# Antibody substitutions at the surface of a DUF86 protein

The target was a DUF86 domain-containing protein from Cellulomonadaceae, and the sequence used may represent a single domain of it. Its binding site was a mostly helical surface with adjoining loops. The binder was an antibody Fv, with a heavy chain (HC) and a light chain (LC).

Target sequence: MQRDRLFVTGMVDACVRIVHLTDGRDVTELERTPTEREALLWNFTVPGEAANQVSDDLRAAHPDVPWRHATSLRNRIVHGYWAIELDVLVSTARQVVPDMLERLRRAFAALDR

Starting Fv: VH: EVQLVESGGGLVQPGKSLKLSCEASGFLFDYREMHWVRQAPGRGLESVAYISLRSRTTKYADAVKGRFTVSRDNAKNLLFLQMNILKSEDTAMYYCARLKNPSSYWGQGTMVTVSS VL: DIQMTQSPSSLPASLGDRVTINCQASQDIKNNLNWYQQKPGKAPKLLIYYASSLADGVPSRFSGSGSGRDSSFTISSLESEDIGSYYCQQLKSLLTTFGPGTKLEIK

Folding the sequences together gives this model.
């Protein structure tokens, strides 16, 4: 409960940063900004790490959150898959993360009660 | 549920202006980039405009650059398209759209007819 | 701008046929490609996203494949409700672009 709230907050904050880091920027612009690319990679690891730490009860209550997919992406990044293409990160940030953020905000609202 | 409702279409003369609105509900509008897409009668889909979350970046199709301006009011969940110097080739159904995977949401469209 | 082409532009087919529509981008878009169905008078409906993933509620007879510049869309066995226009869309650029469309008709 208290730990779940901490981890969901961390996931929400990382998703917001991912969305803001890619907001209005195409892949070409991000190729020229390595600091922002490194920040993007880091923020993709946070939801995966937090997804490992949340309770089984929270996962069962919110099965629409892609807990396992977040963990898998984090593992690929952490285990030396630096060759993950920026196109993949940007497309994930634009096409997946906003939906995940909405689902996580619902989960947070339920915990905050 | 996600809803997008366009308004502001109608019949206008060439050279005049028209402003379209789109009211969004059922999602975090300020965390979604938004699009205007049009379709002339009997023709295909054509992207018209893009706007980023906080209006940092806008993009336009070549056919409308300098004449159309997209904007948004995140506090009111509204998307706008200001259309100036309208031409007959701007005649189309105009859709407000959220085009990101894994889902795509479109309004029902608002018809703009430009004729003398 | 990323230009999209589609072939064929018109496709007459019989019920039960396997139908394939091709889409080509002017540059590498990876898997940033969607397929839409549009019925007359209706807004487009997303069928396939990220080149090959089936959208919710879309029958399994629809499929997509491809990466890079070339993608295809397949209906394994055509049904009468599948009549309409089909569009590919690239999502690599901020302003997305659509293919010119394929009109699928029953013979």
């Amino acid at each position: 409960m208290q730990r779940d709230r901490l981890f969901v907050t961390g996931m929400v904050d990382a998703c917001v940063r991912i969305v803001h880091l890619t907001d209005g920027r195409d892949v070409t612009e991000l190729e020229r900004t390595p600091t922002e690319r490194e920040a993007l990679l880091w923020n993709f690891t946070v939801p995966g790490e937090a997804a490992n730490q949340v309770s089984d009860d929270l996962r069962a209550a919110h099965p629409d959150v892609p807990w396992r997919h977040a963990t898998s992406l984090r593992n690929r990044i952490v285990h030396g898959y630096w060759a993950i293409e920026l196109d993949v990160l940007v497309s994930t940030a634009r096409q997946v993360v906003p939906d995940m953020l909405e689902r996580l905000r619902r989960a947070f609202a339920a915990l905050d009660r | 549920e996600v809803q997008l409702v366009e308004s502001g279409g109608g019949l206008v003369q060439p050279g005049k202006s028209l402003k379209l609105s789109c009211e969004a509900s059922g999602f975090l509008f300020d965390y979604r980039e938004m699009h205007w897409v049009r379709q002339a009668p009997g023709r295909g889909l054509e992207s018209v405009a893009y706007i980023s979350l906080r209006s940092r970046t806008t993009k336009y199709a070549d056919a409308v650059k300098g004449r159309f301006t997209v904007s948004r009011d995140n506090a009111k969940n509204l998307l706008f398209l200001q259309m100036n110097i309208l031409k007959s080739e701007d005649t189309a159904m105009y859709y407000c759209a959220r085009l990101k995977n894994p889902s795509s949401y479109w309004g029902q469209g608002t018809m703009v007819t430009v004729s003398s | 701008d990323i230009q999209m082409t589609q072939s064929p532009s018109s496709l007459p087919a019989s019920l039960g046929d396997r139908v394939t529509i091709n889409c080509q981008a002017s540059q590498d878009i990876k898997n940033n490609l969607n397929w839409y169905q549009q019925k007359p008078g209706k807004a487009p409906k997303l069928l396939i996203y990220y080149a090959s993933s089936l959208a919710d509620g879309v029958p399994s007879r629809f499929s997509g494949s491809g990466s890079g510049r070339d993608s295809s869309f397949t209906i394994s066995s055509l049904e009468s409700e599948d009549i309409g226009s089909y569009y590919c869309q690239q999502l690599k650029s901020l302003l997305t672009t659509f293919g010119p469309g394929t009109k699928l008709e029953i013979k």

Numbering runs sequentially along each chain, and residues without an HC or LC prefix belong to the target. Every structure and outcome here reflects a computer model's view of the interface, and none was measured in a laboratory.

At the start, the first HC loop lay against V16 and the helix bearing P98 to R105. The second covered V19, H20 and the stretch from D23 to E29, while the third met R94 and Q95. The LC reached G24, E85, D87 and Q95. Each design was made from, and compared with, the best one so far, called the baseline.

## 1. HC L28R

HC L28R was predicted to weaken binding to the target. The leucine, in CDR-H1, had packed against E102 and hydrogen-bonded to it through its backbone. Arginine kept neither contact and sat near R105, where like charges probably repelled. HC Y31 also came away from V16, and HC K100 stopped packing on Q95. The leucine stayed.

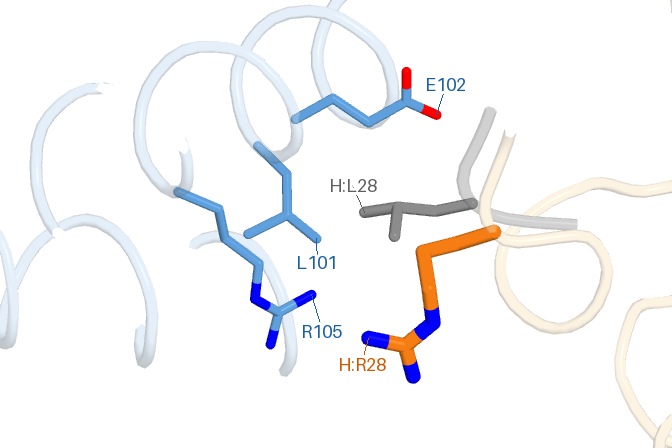
HC L28R beside target L101, E102 and R105, with the old side chain in gray, the new one in orange and the target residues in blue. Only one of the repeated predictions is pictured each time, with dashes for its possible hydrogen bonds; a bond that most other predictions lack is treated as absent in the text.

## 2. LC Y50V

In the LC Y50V variant, the modelled hold on the target was about the same. This CDR-L2 tyrosine had only grazed S91 and Q95, and valine just brushed Q95. The ring apparently contributed little, and the baseline was unchanged.

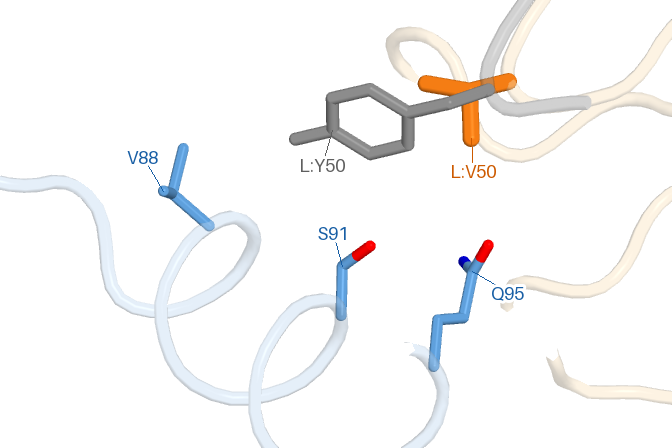
LC Y50V with target V88, S91 and Q95.

## 3. LC L95F

The predicted effect of LC L95F on affinity was beneficial. Neither leucine nor phenylalanine at this CDR-L3 position touched the target consistently. Elsewhere, HC S52 and the backbone of HC R54 gained hydrogen bonds to D23, while LC K30 stopped packing on D87. The larger ring may have adjusted how the loops sat together, though the contacts do not reveal a mechanism. This design became the baseline.

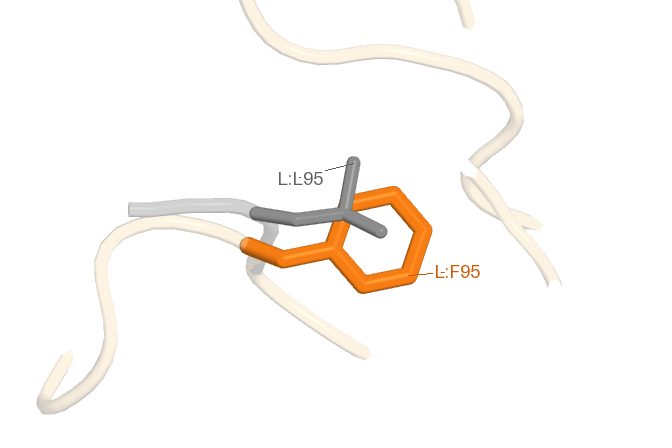
LC L95F, with no target residue near enough to be drawn.

## 4. HC S52V

HC S52V sent predicted binding sharply downward. The serine, in CDR-H2, had packed on D23 and hydrogen-bonded to it, whereas the valine variant could not be placed reliably on the target. Valine has no hydroxyl and adds a branch, either of which could have been costly beside the aspartate. Serine was retained.

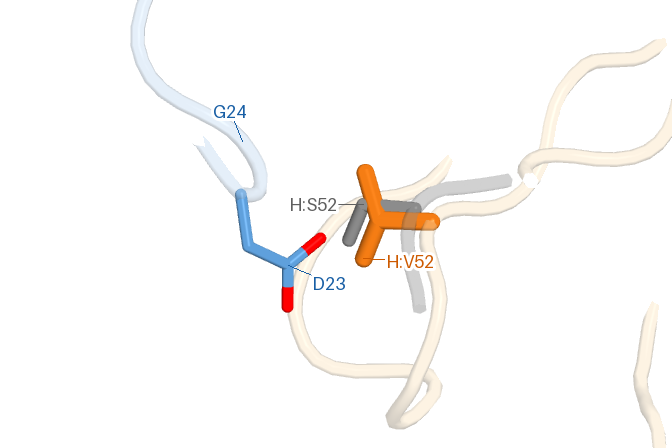
HC S52V with target D23 and G24.

## 5. HC S52Y

Introduced into the baseline, HC S52Y produced a large loss in computed binding. Again the close serine contact with D23 gave way to an uncertain complex. Tyrosine does have a hydroxyl, but holds it at the far end of a bulky ring, presumably too far out to stand in for serine's. The design was set aside.

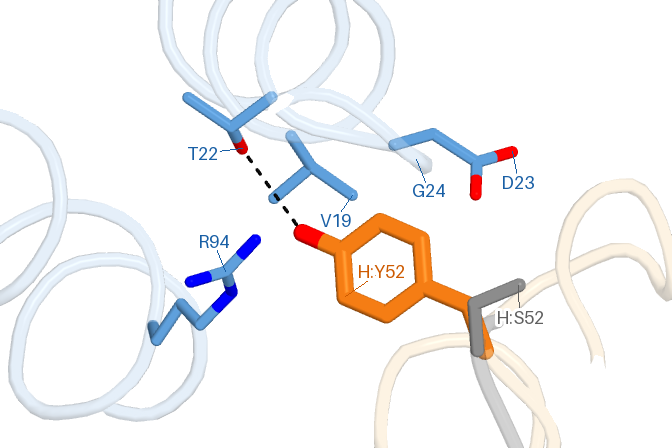
HC S52Y with target V19, T22, D23, G24 and R94.

## 6. LC K92R

LC K92R was predicted to leave binding essentially as it was. The CDR-L3 lysine had no persistent contact with the target. Arginine formed a salt bridge with D87, and LC L94 began to pack on D26. An ion pair at the rim may barely repay the cost of displacing water, which would explain the lack of gain. Lysine remained in the baseline.

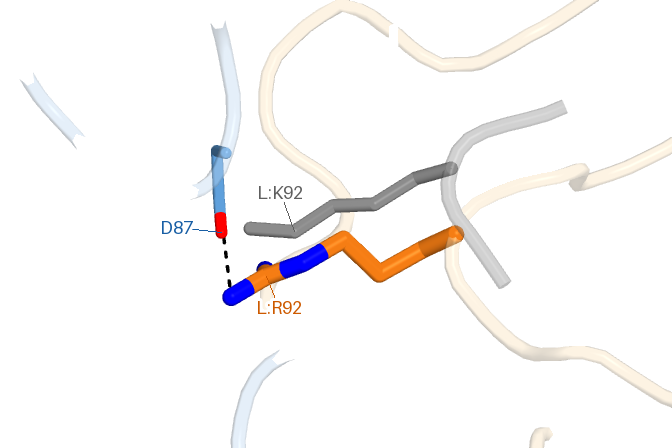
LC K92R with target D87.

## 7. LC Y50H

With LC Y50H, the predicted hold on the target hardly changed. Histidine hydrogen-bonded to Q95, where tyrosine had only skimmed S91 and Q95. Since tyrosine, valine and histidine fared alike, this position seemed to bear little load, and the substitution was not kept.

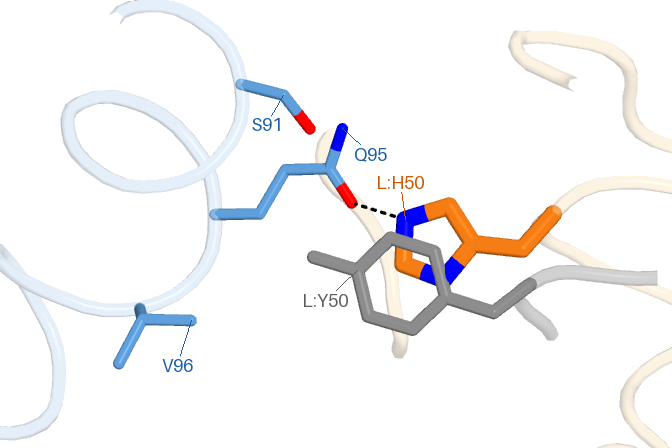
LC Y50H with target S91, Q95 and V96.

## 8. HC S52K

The expected effect of HC S52K on affinity was severely detrimental. Lysine might in principle have paired with D23 in place of the serine hydrogen bond, but no dependable binding mode emerged. Taken with valine and tyrosine, this suggested a tight spot that needed a small side chain with a hydroxyl close to the backbone. The baseline stood.

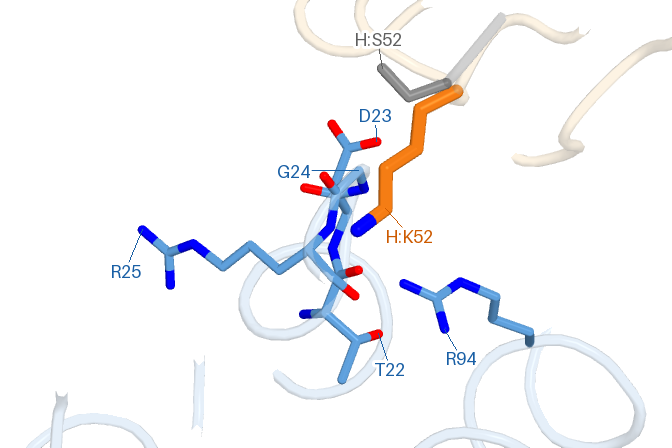
HC S52K, laid onto the earlier design's pose, with target T22, D23, G24, R25 and R94.

## 9. HC and LC baseline with LC N32D

LC N32D moved predicted binding in neither direction. In the baseline this CDR-L1 asparagine only lightly touched S91 and Q95, and the similarly shaped aspartate did the same. LC K92 picked up a salt bridge with D87, but as in design 6, pairing with that residue brought no evident benefit. Asparagine was kept.

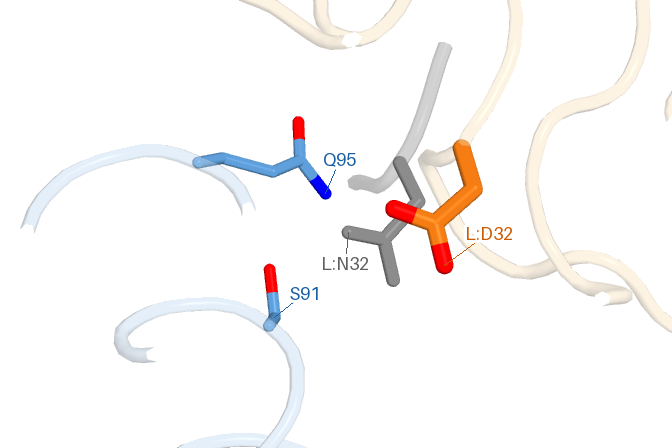
LC N32D with target S91 and Q95.

## 10. HC L53P

Placed in the baseline, HC L53P produced a gain in predicted binding. The CDR-H2 leucine had packed on V19 and D23, with a backbone hydrogen bond to D23. Proline, which has no backbone NH, kept only the V19 contact.

Its neighbors took up D23 instead. HC R54 traded its salt bridge to that residue for packing, and HC R56 gained both packing and a backbone hydrogen bond. Proline may have stiffened the loop in a shape that cupped the aspartate. This design became the baseline.

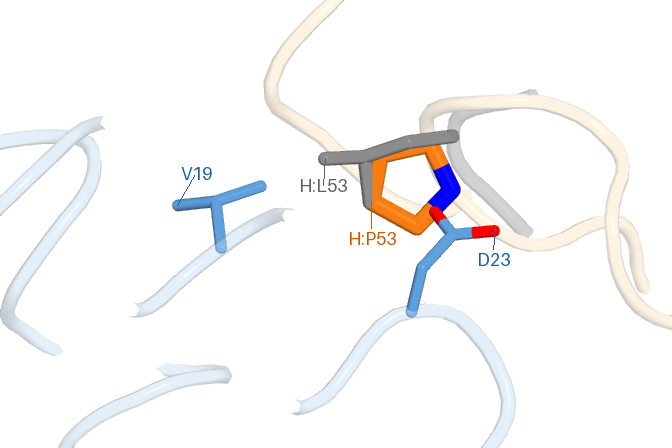
HC L53P with target V19 and D23.

## 11. HC Y31R

HC Y31R was predicted to weaken binding greatly. The CDR-H1 tyrosine had lain against V16, V19 and L101 and hydrogen-bonded to R105. With arginine, the position of the Fv on the target became uncertain. A flexible, charged side chain was probably a poor cover for this hydrophobic patch, particularly with R105 alongside. Tyrosine stayed.

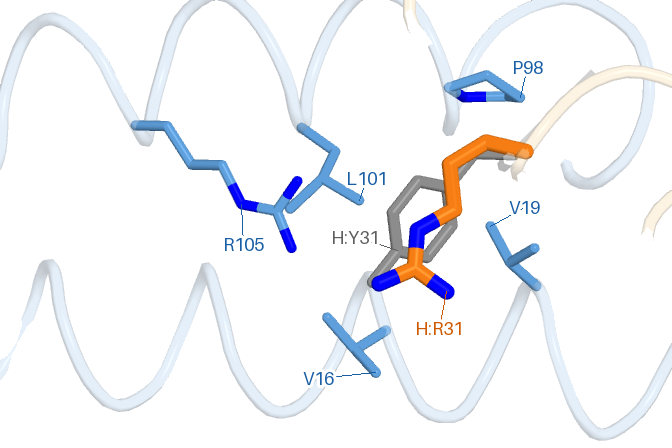
HC Y31R with target V16, V19, P98, L101 and R105.

## 12. HC Y50D

In the HC Y50D variant, the modelled hold on the target was much weaker. The tyrosine, in CDR-H2, had only grazed G24, and aspartate made no lasting contact. HC R54 gained a hydrogen bond to H20, but CDR-H3 lost the salt bridge from HC K100 to D99 and the backbone hydrogen bond from HC N101 to Q95. The ring's own contact cannot explain so large a drop, and it may instead have supported the surrounding loops. The substitution was discarded.

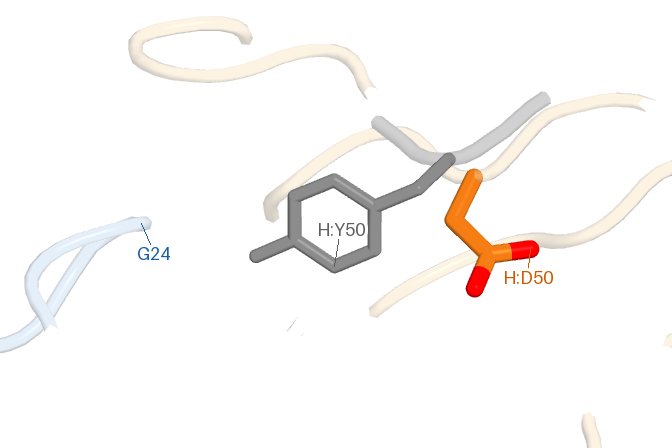
HC Y50D with target G24.

## 13. HC T57S

No appreciable effect on affinity was expected from HC T57S. The CDR-H2 threonine had packed on G24 and hydrogen-bonded to its backbone, while serine kept only the packing. Both that bond and the methyl group therefore seemed dispensable, although threonine remained in the baseline.

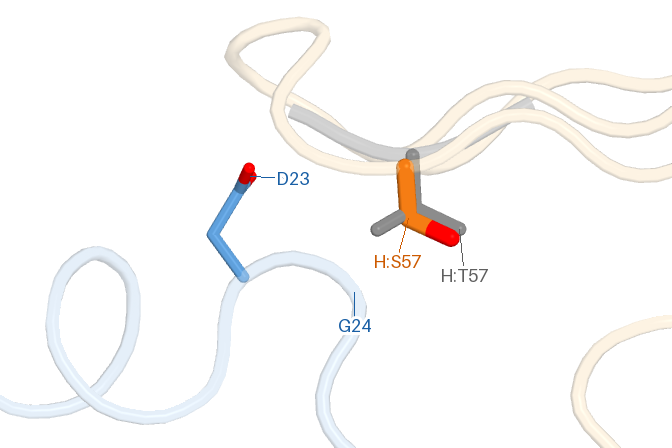
HC T57S with target D23 and G24.

## 14. HC L28D

HC L28D took predicted binding downward. By this stage the leucine packed on L101 as well as E102. Aspartate kept the packing and backbone hydrogen bond with E102 and formed a salt bridge with R105, and HC Y31 now packed on R105 too. However, the L101 contact was lost, and the new carboxylate sat close to that of E102.

Together with design 1, this suggested that either charge met a repelling neighbor between E102 and R105, whereas leucine could pack without that penalty. It was again retained.

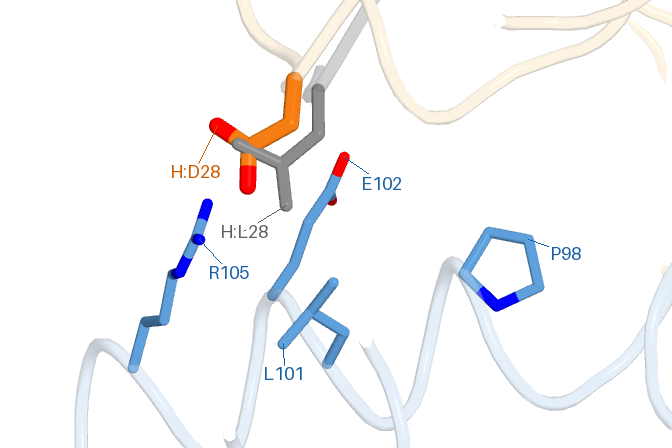
HC L28D with target P98, L101, E102 and R105.

## 15. HC R32Y

Introduced into the baseline, HC R32Y produced a gain in computed binding. The CDR-H1 arginine had packed on P98 and formed a salt bridge with D99. Tyrosine packed on both P98 and E102 and hydrogen-bonded to D99 and E102. HC K100 also gained packing on Q95 and a hydrogen bond to its backbone.

Aromatic rings sit well against proline, and this one seemed to supply a broader surface while still offering the acidic residues a polar partner. This design became the baseline.

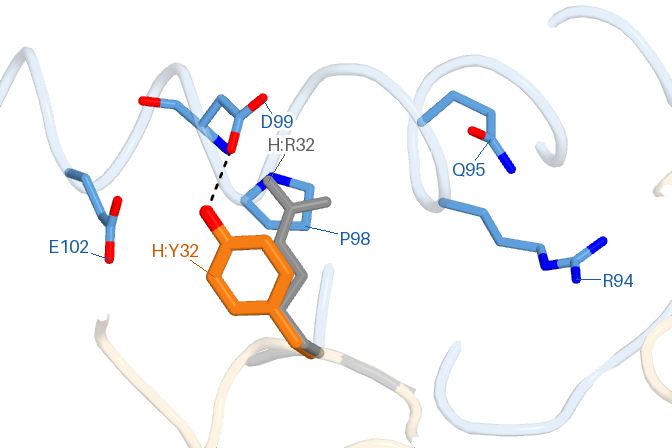
HC R32Y with target R94, Q95, P98, D99 and E102.

## 16. HC N101P

HC N101P was predicted to weaken binding severely. The CDR-H3 asparagine had hydrogen-bonded to Q95 through its backbone, and proline scarcely reached that residue. HC K100 lost its bonds to D99 and the Q95 backbone and came near the like-charged R94, while HC Y32 lost its hydrogen bond to D99. New packing and hydrogen bonding from LC Y50 to Q95 did not compensate. Proline probably removed a needed backbone donor or bent the loop, and it was not kept.

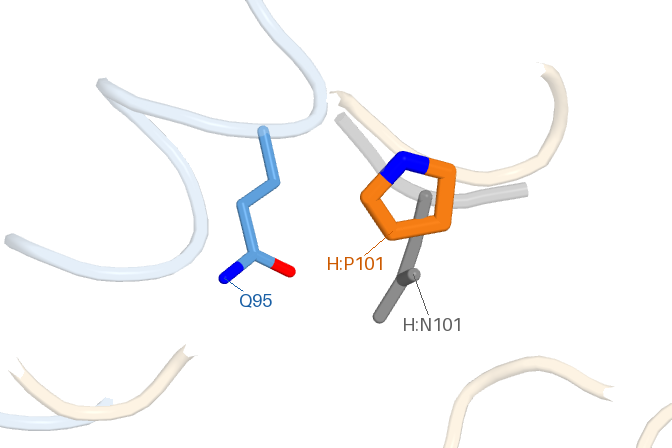
HC N101P with target Q95.

## 17. HC K100D

With HC K100D, the predicted hold on the target was far weaker. The CDR-H3 lysine had packed on Q95, hydrogen-bonded to its backbone and paired with D99. Aspartate kept only the packing, and HC Y32 again lost its bond to D99. HC E33 and LC L91 gained contacts with R94, as did LC K30 with D87, but these fell short. A short acidic side chain evidently could not replace a long basic one near D99, so lysine stayed.

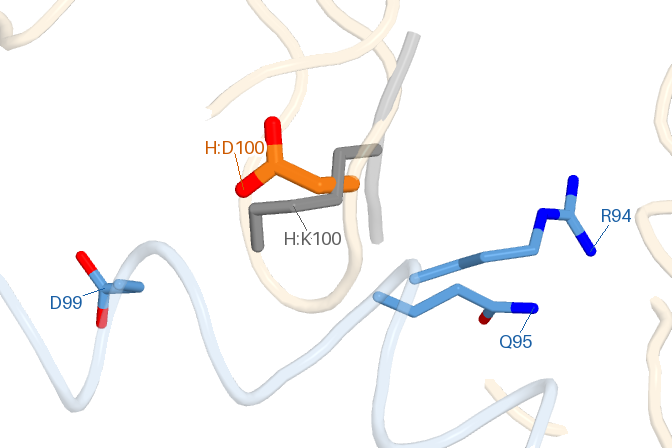
HC K100D with target R94, Q95 and D99.

## 18. LC L94F

The predicted effect of LC L94F on affinity was negligible. The CDR-L3 leucine had packed on G24 and R94, and phenylalanine extended that footprint to R25, D26 and V90. There was evidently room for a ring, but the contacts do not explain why the wider coverage brought no gain. The baseline was unchanged.

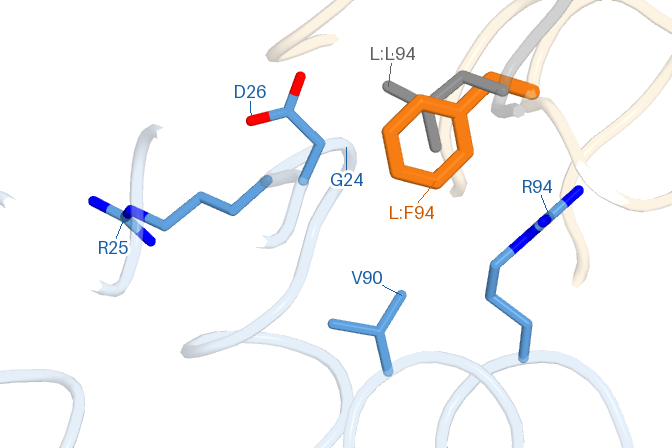
LC L94F with target G24, R25, D26, V90 and R94.

## What the target wanted from a binder

The best design overall was design 15, carrying LC L95F and HC R32Y/L53P. Its predicted binding was far better than that of the starting Fv, and its interface was modelled with confidence.

Final Fv: VH: EVQLVESGGGLVQPGKSLKLSCEASGFLFDYYEMHWVRQAPGRGLESVAYISPRSRTTKYADAVKGRFTVSRDNAKNLLFLQMNILKSEDTAMYYCARLKNPSSYWGQGTMVTVSS VL: DIQMTQSPSSLPASLGDRVTINCQASQDIKNNLNWYQQKPGKAPKLLIYYASSLADGVPSRFSGSGSGRDSSFTISSLESEDIGSYYCQQLKSLFTTFGPGTKLEIK

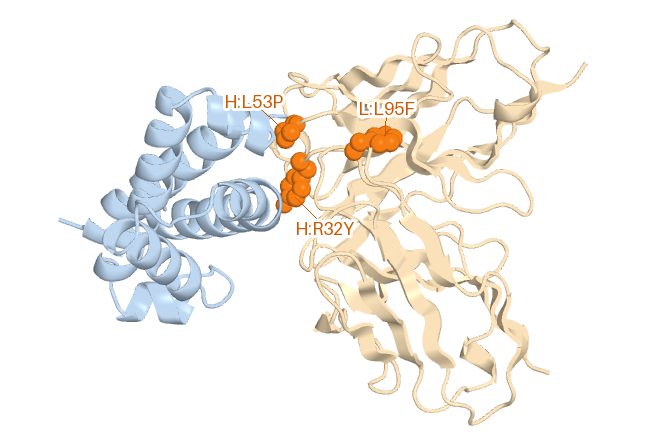
The final complex, with the target in pale blue, the Fv in pale orange and the side chains that differ from the start as orange spheres.

The predictions favored an interface carried mainly by the HC. In CDR-H1, they preferred tyrosine at HC 31 over V16, V19 and L101, a nonpolar leucine at HC 28 against L101 and E102, and tyrosine at HC 32 to cover P98 and bond to D99 and E102. In CDR-H2, they favored a small serine at HC 52 and proline at HC 53, with the backbones of HC R54 and HC R56 also engaging D23. In CDR-H3, they favored lysine at HC 100 reaching D99 and asparagine at HC 101 bonding to Q95 through its backbone.

Tyrosine at HC 50 and phenylalanine at LC 95 were also preferred, perhaps as internal supports. LC 32, 50, 92 and 94 and HC 57 tolerated the substitutions tried, and extra contacts from those LC positions gave no predicted advantage.

The changes to avoid, on these predictions, were a larger side chain at HC 52, either charge at HC 28, arginine at HC 31, aspartate at HC 50 or HC 100, and proline at HC 101.